# Substitutions in a minibinder against an Asgard nascent polypeptide-associated complex protein

The starting design is a 63-residue helical minibinder that has no reliably predicted position on its target, the nascent polypeptide-associated complex protein from the Asgard group.

Target sequence: MSGRRPMSPRDAKRMQARMRQIELEGVEEVIIRFADKETVIYPTTVMKAFVPGMMESDTFQIVGPGTDRPRGTEEGVAAGVNYTDSDVELVMAQAGVSKEEAQKALEEENGDLAGAIVRLKSK

Starting binder sequence: SEDYFSDEDLARLVQAFMDEFLLQILIRRVPDKGSPKGIALMRALAATQQEIKDFFDKVENQP

Computed backbone of the complex, before any changes:
Amino acid sequence: MSGRRPMSPRDAKRMQARMRQIELEGVEEVIIRFADKETVIYPTTVMKAFVPGMMESDTFQIVGPGTDRPRGTEEGVAAGVNYTDSDVELVMAQAGVSKEEAQKALEEENGDLAGAIVRLKSK
Amino acid sequence: SEDYFSDEDLARLVQAFMDEFLLQILIRRVPDKGSPKGIALMRALAATQQEIKDFFDKVENQP
Repeated sequence: MSGRRPMSPRDAKRMQARMRQIELEGVEEVIIRFADKETVIYPTTVMKAFVPGMMESDTFQIVGPGTDRPRGTEEGVAAGVNYTDSDVELVMAQAGVSKEEAQKALEEENGDLAGAIVRLKSK
Repeated sequence: SEDYFSDEDLARLVQAFMDEFLLQILIRRVPDKGSPKGIALMRALAATQQEIKDFFDKVENQP
């Protein structure tokens, strides 16, 4: 017999019997973080499969639209900041306001560029 | 003639079970299971279940 023991049909059936598959409820977003970007997925379905005691890794399946964005600073996101310096500059240009006014509008609109511009222009 | 499952076959089997689970969820959520979408999902589930069955039948029918 070789020194390597591949999975037998009996082992495959034991794996099937032990496998757990669950849907993860209430997931609002999934973030895949790269060195220079993030992919943000707004899932319709998130599932996890794992085999206790037989597999080291879990498997996730994520269904939903994904969008790439530049990697933000974790401090900005952790502080509840939902906008970037580029967003601030755009609001400043479009609404004709100072940096401080643009930042305040973006904070009040929770990072919604269009909402911030509309709010500032309505004054 | 006593080949065991490869790591590739194992990965394919895990994927097939995850596909089956997803399709069962989607079918439960279809408002009208008799619609073209509902029928297509049920056919996809049956095909996935047949793939799983064929995998185990292939192994069990070896001498």

All structures and outcomes here come from computed predictions rather than measurements. Each trial modifies the best design so far, called the template, and is judged against it.

## Trial 1: phenylalanine 56 to tyrosine, aspartate 57 to glutamate

Both positions lie in the binder's second helix, with no contacts that can be assigned. The variant ranks about the same as the template. Adding a hydroxyl and lengthening an acid leave the placement uncertain, and neither substitution is kept.

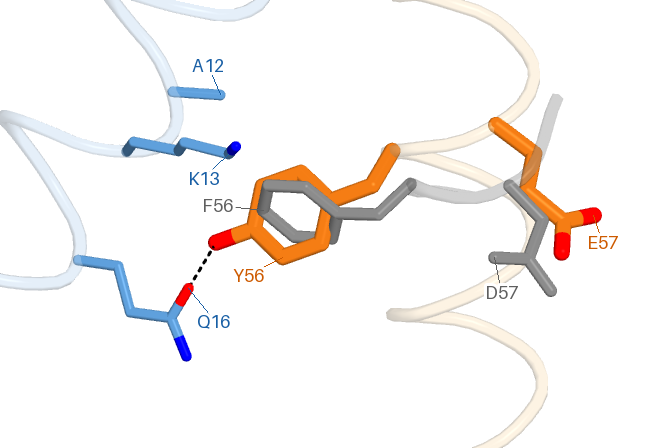
Phenylalanine 56 to tyrosine and aspartate 57 to glutamate, with old side chains in gray, new ones in orange, and target Ala12, Lys13 and Gln16 in blue. The close-ups each come from a single predicted structure, whose polar contacts are dashed; the description keeps to bonds found in a majority of the models.

## Trial 2: phenylalanine 56 to tyrosine

Here the tyrosine is tried alone. Computed binding is essentially unchanged, and the starting design remains the template. With neither version reliably docked, this says little about how the hydroxyl would fit an interface.

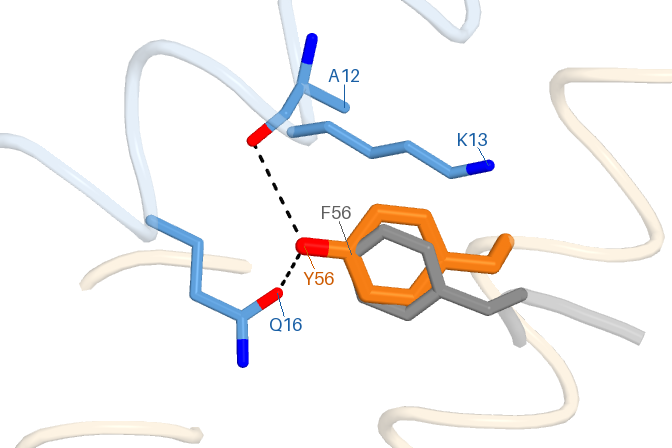
Phenylalanine 56 to tyrosine, with target Ala12, Lys13 and Gln16.

## Trial 3: arginine 29 to lysine

Arg29, in the binder's first helix, has no identifiable partner in the template. The ranking holds level. Exchanging one positive side chain for another does not settle the pose, so arginine stays.

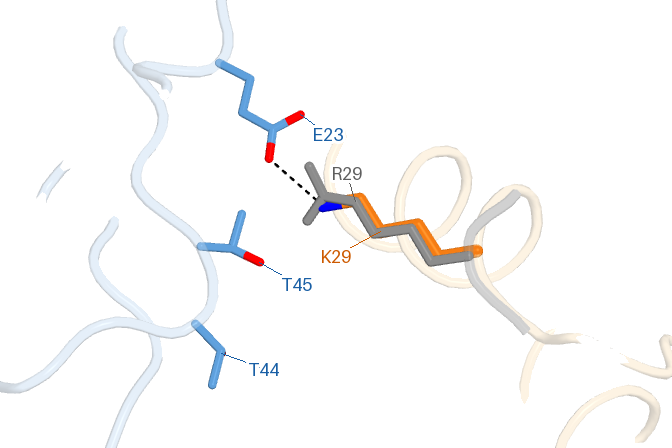
Arginine 29 to lysine, with target Glu23, Thr44 and Thr45.

## Trial 4: tyrosine 4 to tryptophan, phenylalanine 56 to methionine

This pair enlarges a ring in the binder's N-terminal loop and replaces one in the second helix with a flexible chain. Neither original residue has dependable contacts. By the score, the variant is comparable to the template. Its position is still unresolved, and both substitutions are set aside.

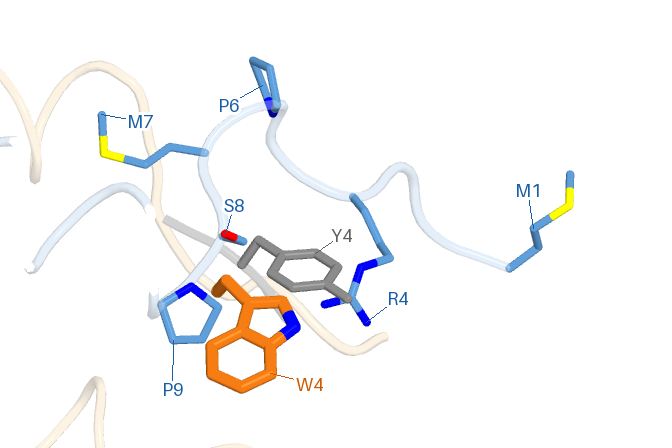
Tyrosine 4 to tryptophan, with target Met1, Arg4 and Pro6 through Pro9.

## Trial 5: aspartate 3 to lysine

The substitution reverses the charge of an N-terminal loop residue with no assignable contacts. Computed binding goes up, and Lys3 enters the template.

The binder now has a credible pose, yet Lys3 only grazes target Ser8 and Pro9. Those contacts do not explain the gain, and simple charge attraction is unlikely because this stretch of the target is itself rich in positive residues.

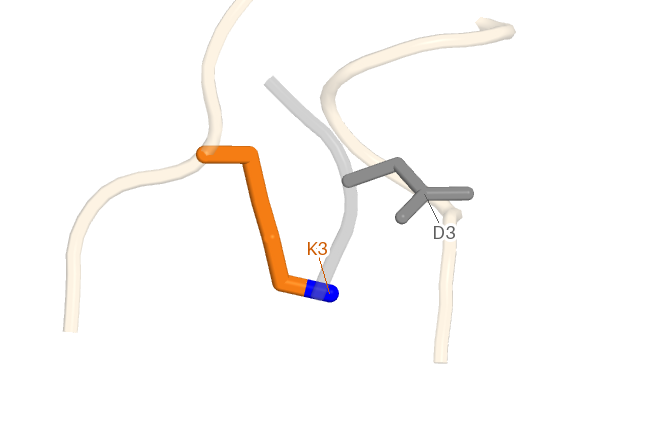
Aspartate 3 to lysine, with the old binder overlaid on the new pose and no target residue near enough to draw.

## Trial 6: tyrosine 4 to histidine

In the template, the binder's loop residue Tyr4 lies against target Pro6, Met7 and Ser8. Histidine ranks worse and is dropped. The variant cannot be placed reliably, perhaps because a smaller, more polar ring covers the proline and methionine less well.

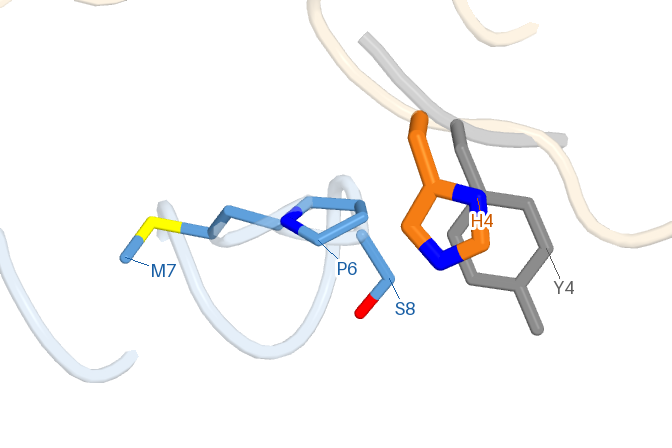
Tyrosine 4 to histidine, with target Pro6, Met7 and Ser8.

## Trial 7: phenylalanine 56 to leucine

Binder Phe56 rests on Pro9, Ala12 and Lys13, along one face of the target's helix. Leucine is expected to reduce affinity, so phenylalanine stays. The docking becomes uncertain even though leucine is hydrophobic, which suggests that this patch favors a broad, flat ring.

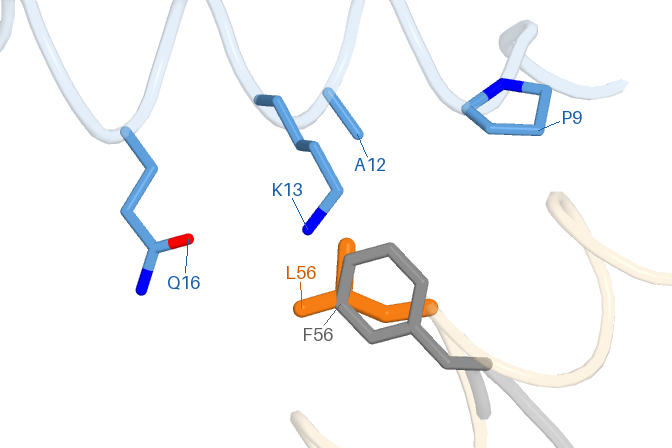
Phenylalanine 56 to leucine, with target Pro9, Ala12, Lys13 and Gln16.

## Trial 8: glutamate 2 to arginine

Glu2, in the binder's loop, makes only glancing contact with target Ser8. The variant ranks lower and is discarded. It has no dependable pose. Repulsion from nearby target Arg10 is one possible reason, and the benefit of the charge reversal at position 3 evidently does not extend to its neighbor.

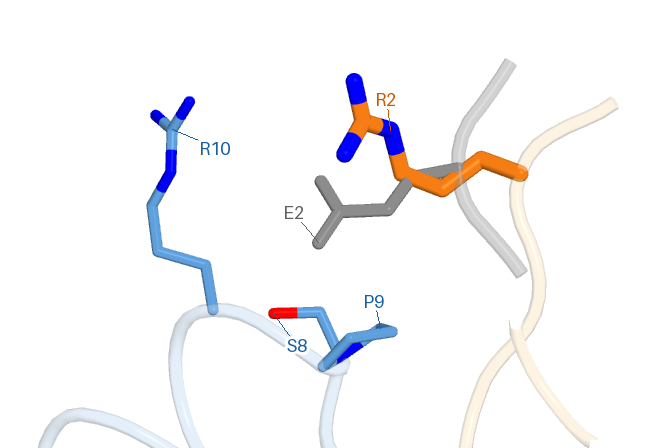
Glutamate 2 to arginine, with target Ser8, Pro9 and Arg10.

## Trial 9: glutamate 20 to tyrosine

From the binder's first helix, Glu20 just brushes target Gln16. Computed binding goes down with tyrosine, and the template stands. The prediction no longer settles on a placement, an effect that so marginal a contact does not account for.

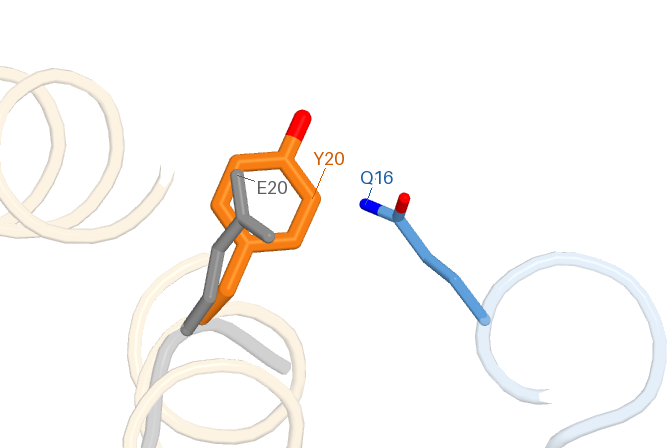
Glutamate 20 to tyrosine, with target Gln16.

## Trial 10: valine 59 to arginine

Val59, in the binder's second helix, sits against target Pro9. Arginine is inferior by the score and is not kept. Confidence in the pose is lost, plausibly because a long, charged side chain is a poor replacement for a compact nonpolar one beside a proline ring.

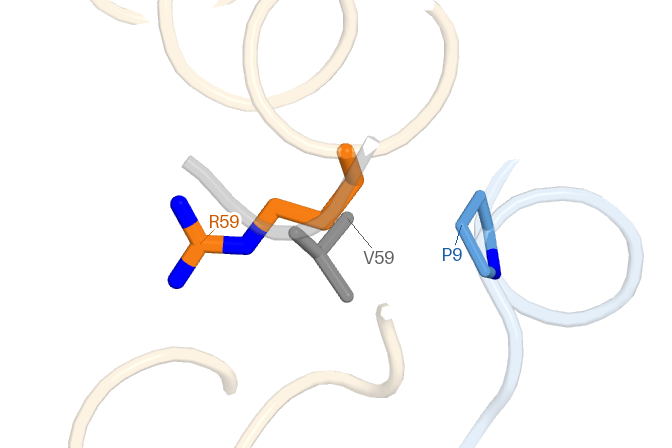
Valine 59 to arginine, with target Pro9.

## Trial 11: arginine 29 to lysine

In the current template, binder Arg29 forms a salt bridge with target Glu23. Lysine ranks better and is carried forward.

Lys29 preserves the salt bridge and adds a hydrogen bond to target Thr45, so its compact amino group may fit between these strand residues more easily than a guanidinium. The same substitution makes no difference in trial 3, probably because its benefit depends on a binder that is already docked.

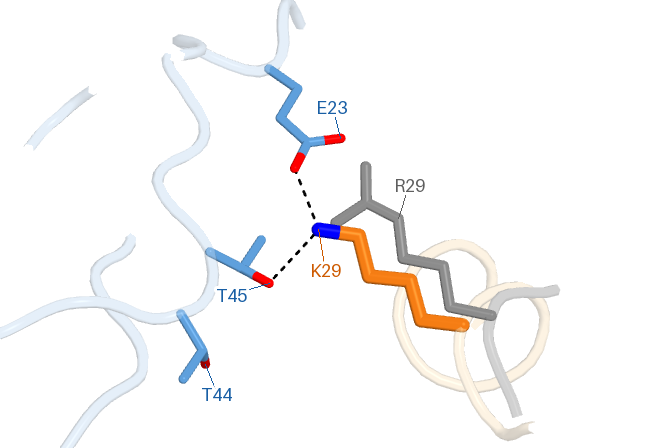
Arginine 29 to lysine, with target Glu23, Thr44 and Thr45.

## Trial 12: isoleucine 25 to valine

Ile25, in the binder's first helix, contacts Met47 on a target strand. Valine is expected to enhance affinity and joins the template.

Val25 holds the same contact with one carbon fewer, while a salt bridge appears elsewhere between binder Asp7 and target Arg4. The smaller side chain may let the binder seat a little differently, though the local contact alone does not show why it is preferred.

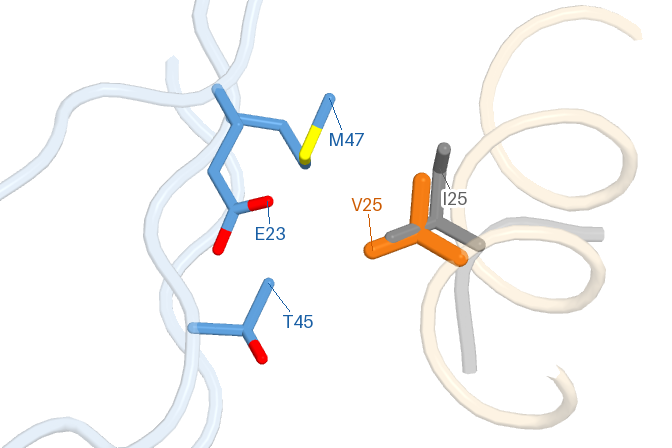
Isoleucine 25 to valine, with target Glu23, Thr45 and Met47.

## Trial 13: alanine 16 to leucine, glutamate 60 to aspartate

Binder Ala16, in the first helix, has no consistent target contact, while Glu60, in the second, leans on target Pro9. Computed binding goes down sharply, and neither substitution is kept.

Leu16 finds no steady partner either, and the shorter Asp60 hardly reaches the proline. Binder Met18, Phe21 and Leu22 gain contacts with target Gln61, Ile22 and Met47, respectively. However, binder Asp7 loses its salt bridge, and Met18 and Leu26 lose target Met19 and Thr45. This looks like a shift across the interface, which cannot be pinned on either substitution alone.

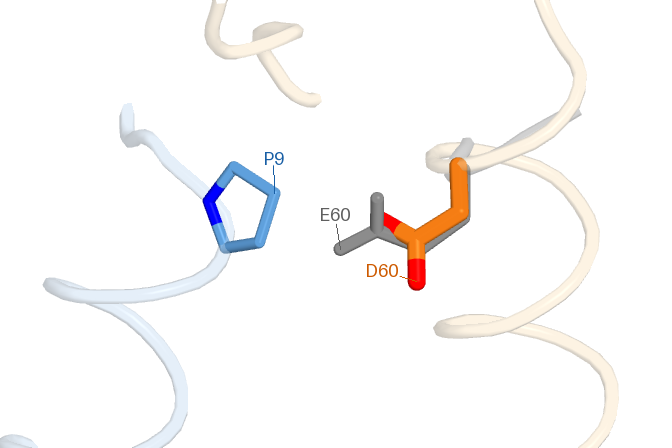
Glutamate 60 to aspartate, with target Pro9.

## Trial 14: glutamate 20 to leucine

Binder Glu20 still sits at the fringe of the interface, skimming target Gln16. The leucine variant ranks lower, so glutamate remains. Leu20 makes the same faint contact, leaving the loss unexplained. Since tyrosine also ranks lower here, this edge position may prefer a charged, well-solvated side chain.

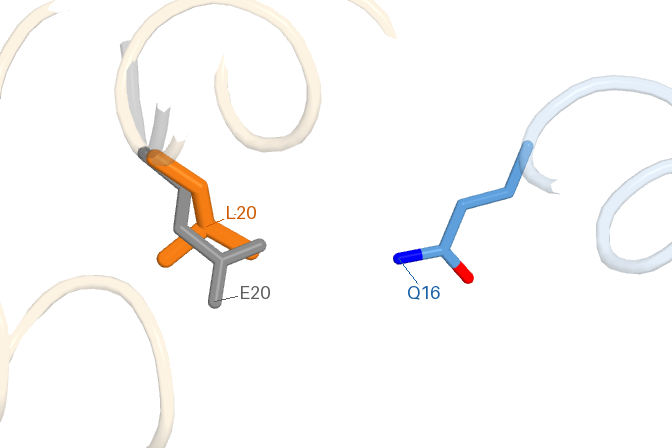
Glutamate 20 to leucine, with target Gln16.

## Trial 15: phenylalanine 17 to leucine

Phe17, in the binder's first helix, presses against target Gln16 and Met19. Leucine ranks far worse and is rejected.

Leu17 keeps both partners, reaches target Met15 and makes a backbone hydrogen bond with target Gln21. Binder Leu13, Val14 and Met18 also gain contacts. Farther away, binder Phe5 loses target Ser8 and Pro9, and binder Leu26 loses target Thr45. The smaller residue may draw the middle of the interface closer at the expense of its ends, so extra local contacts need not mean a better design.

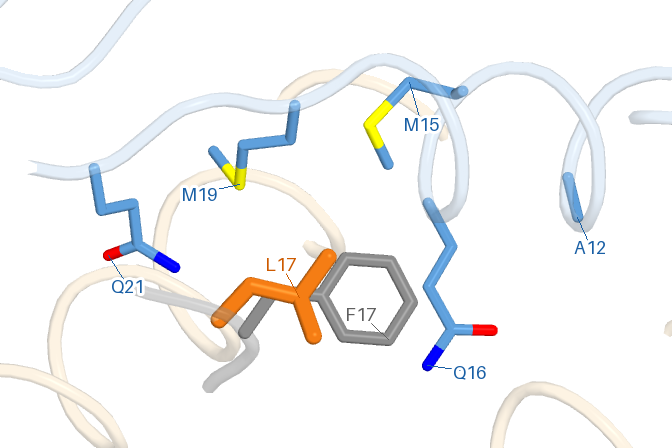
Phenylalanine 17 to leucine, with target Ala12, Met15, Gln16, Met19 and Gln21.

## Trial 16: phenylalanine 21 to lysine, leucine 26 to methionine

Both residues face the target's strands from the binder's first helix. Phe21 covers target Gln21 and Met47, and Leu26 meets target Thr45. The pair is superior by the score, and both pass into the template.

Lys21 lies along target Gln21, Met26 reaches target Val63, and binder Leu22 takes up contact with target Thr45 and Met47. Two flexible side chains may give that leucine room to settle against the strands, but their separate contributions are unknown.

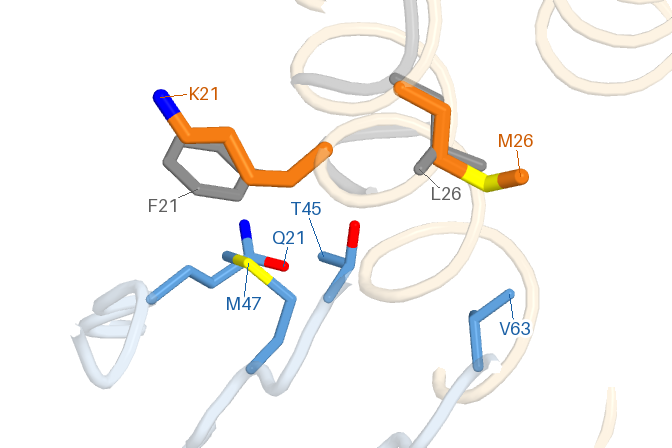
Phenylalanine 21 to lysine and leucine 26 to methionine, with target Gln21, Thr45, Met47 and Val63.

## Trial 17: leucine 13 to serine, glutamate 60 to arginine

Leu13, in the binder's first helix, lightly touches target Ala12, and binder Glu60 rests on target Pro9. Together the substitutions are expected to reduce affinity greatly, and the template is unchanged.

No trustworthy pose remains. Serine could weaken the binder's helix or internal packing, and arginine could be repelled by the target's basic helix, but this trial cannot separate the two.

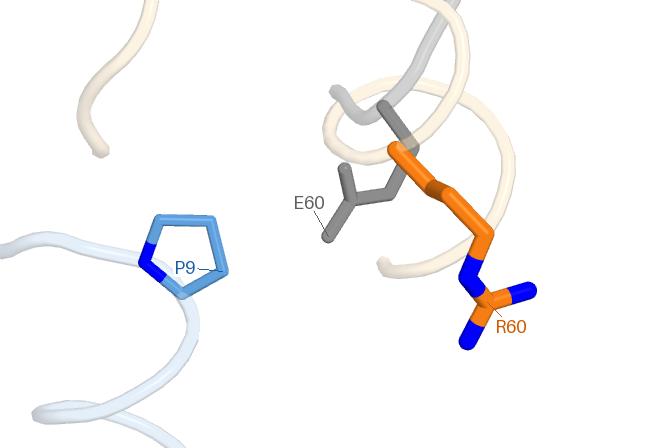
Glutamate 60 to arginine, with target Pro9.

## Trial 18: glutamate 20 to aspartate, phenylalanine 56 to serine

Binder Glu20 is just within reach of target Gln16, while Phe56 spans target Pro9, Ala12 and Lys13. The variant ranks much lower and is not adopted. Its placement is uncertain. Removing the ring is a likely cause, given the leucine result in trial 7, although aspartate is a poorer helix former than glutamate and may contribute.

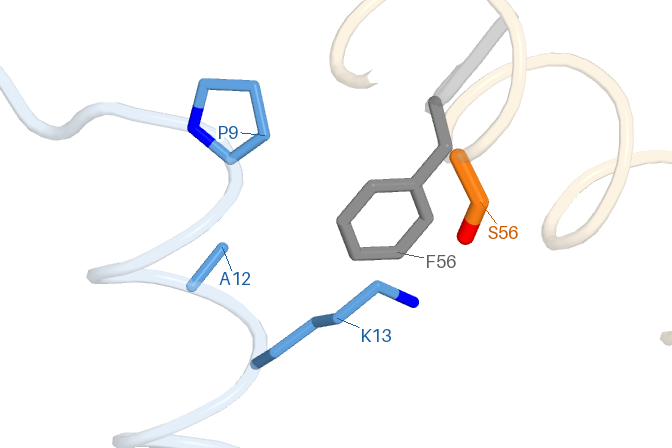
Phenylalanine 56 to serine, with the variant overlaid on the earlier design's pose beside target Pro9, Ala12 and Lys13.

## Trial 19: methionine 18 to leucine

Met18, in the binder's first helix, nestles among target Met19, Ala49 and Thr59. With leucine, computed binding goes down, so methionine is retained.

Leu18 keeps target Met19 and Thr59 and gains a backbone hydrogen bond with target Gln61, but it misses Ala49. Binder Asp19 also loses its hydrogen bond to that glutamine, and binder Leu22 loses target Met47. The site appears to suit methionine's longer, unbranched chain.

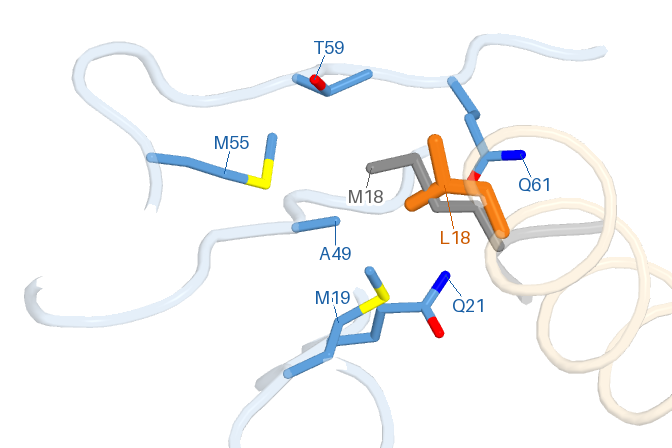
Methionine 18 to leucine, with target Met19, Gln21, Ala49, Met55, Thr59 and Gln61.

## The best design

The variant from trial 16 is the best overall, ranking far better than the start and with a confidently predicted interface. It carries aspartate 3 to lysine, phenylalanine 21 to lysine, isoleucine 25 to valine, leucine 26 to methionine and arginine 29 to lysine.

Final binder sequence: SEKYFSDEDLARLVQAFMDEKLLQVMIRKVPDKGSPKGIALMRALAATQQEIKDFFDKVENQP

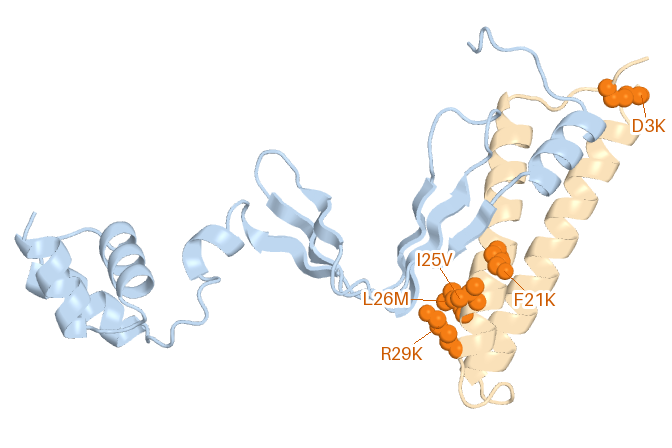
The whole final complex, with the target in pale blue, the binder in pale orange and side chains that differ from the start as orange spheres.

## What this target wants from a binder

Along the target's N-terminal loop and helix, the predictions favor aromatic and nonpolar cover. Binder Tyr4, Phe5 and Leu10 gather around target Met7, with Phe5 making a backbone-to-backbone hydrogen bond to it. Binder Phe56, Val59 and Glu60 surround target Pro9, and binder Phe17 covers target Gln16 and Met19.

Across the target's strands, they favor well-fitted aliphatic side chains: methionine at binder positions 18 and 26, leucine at 22 and a small valine at 25. Polar residues border this patch. Binder Asp19 hydrogen bonds to target Gln61, binder Lys21 lies on target Gln21, and binder Lys29 links target Glu23, Thr45 and the backbone of Thr44. Lysine at binder position 3 and glutamate at 2 and 20 are also preferred, despite little direct contact.

The predictions argue against shrinking the rings at binder positions 4, 17 and 56, putting leucine at 18, placing arginine at 2 or 59 near the target's basic segment, or making position 20 hydrophobic. Shape seems to matter as much as hydrophobicity, since leucine ranks below the original residue at 17, 18 and 56 alike.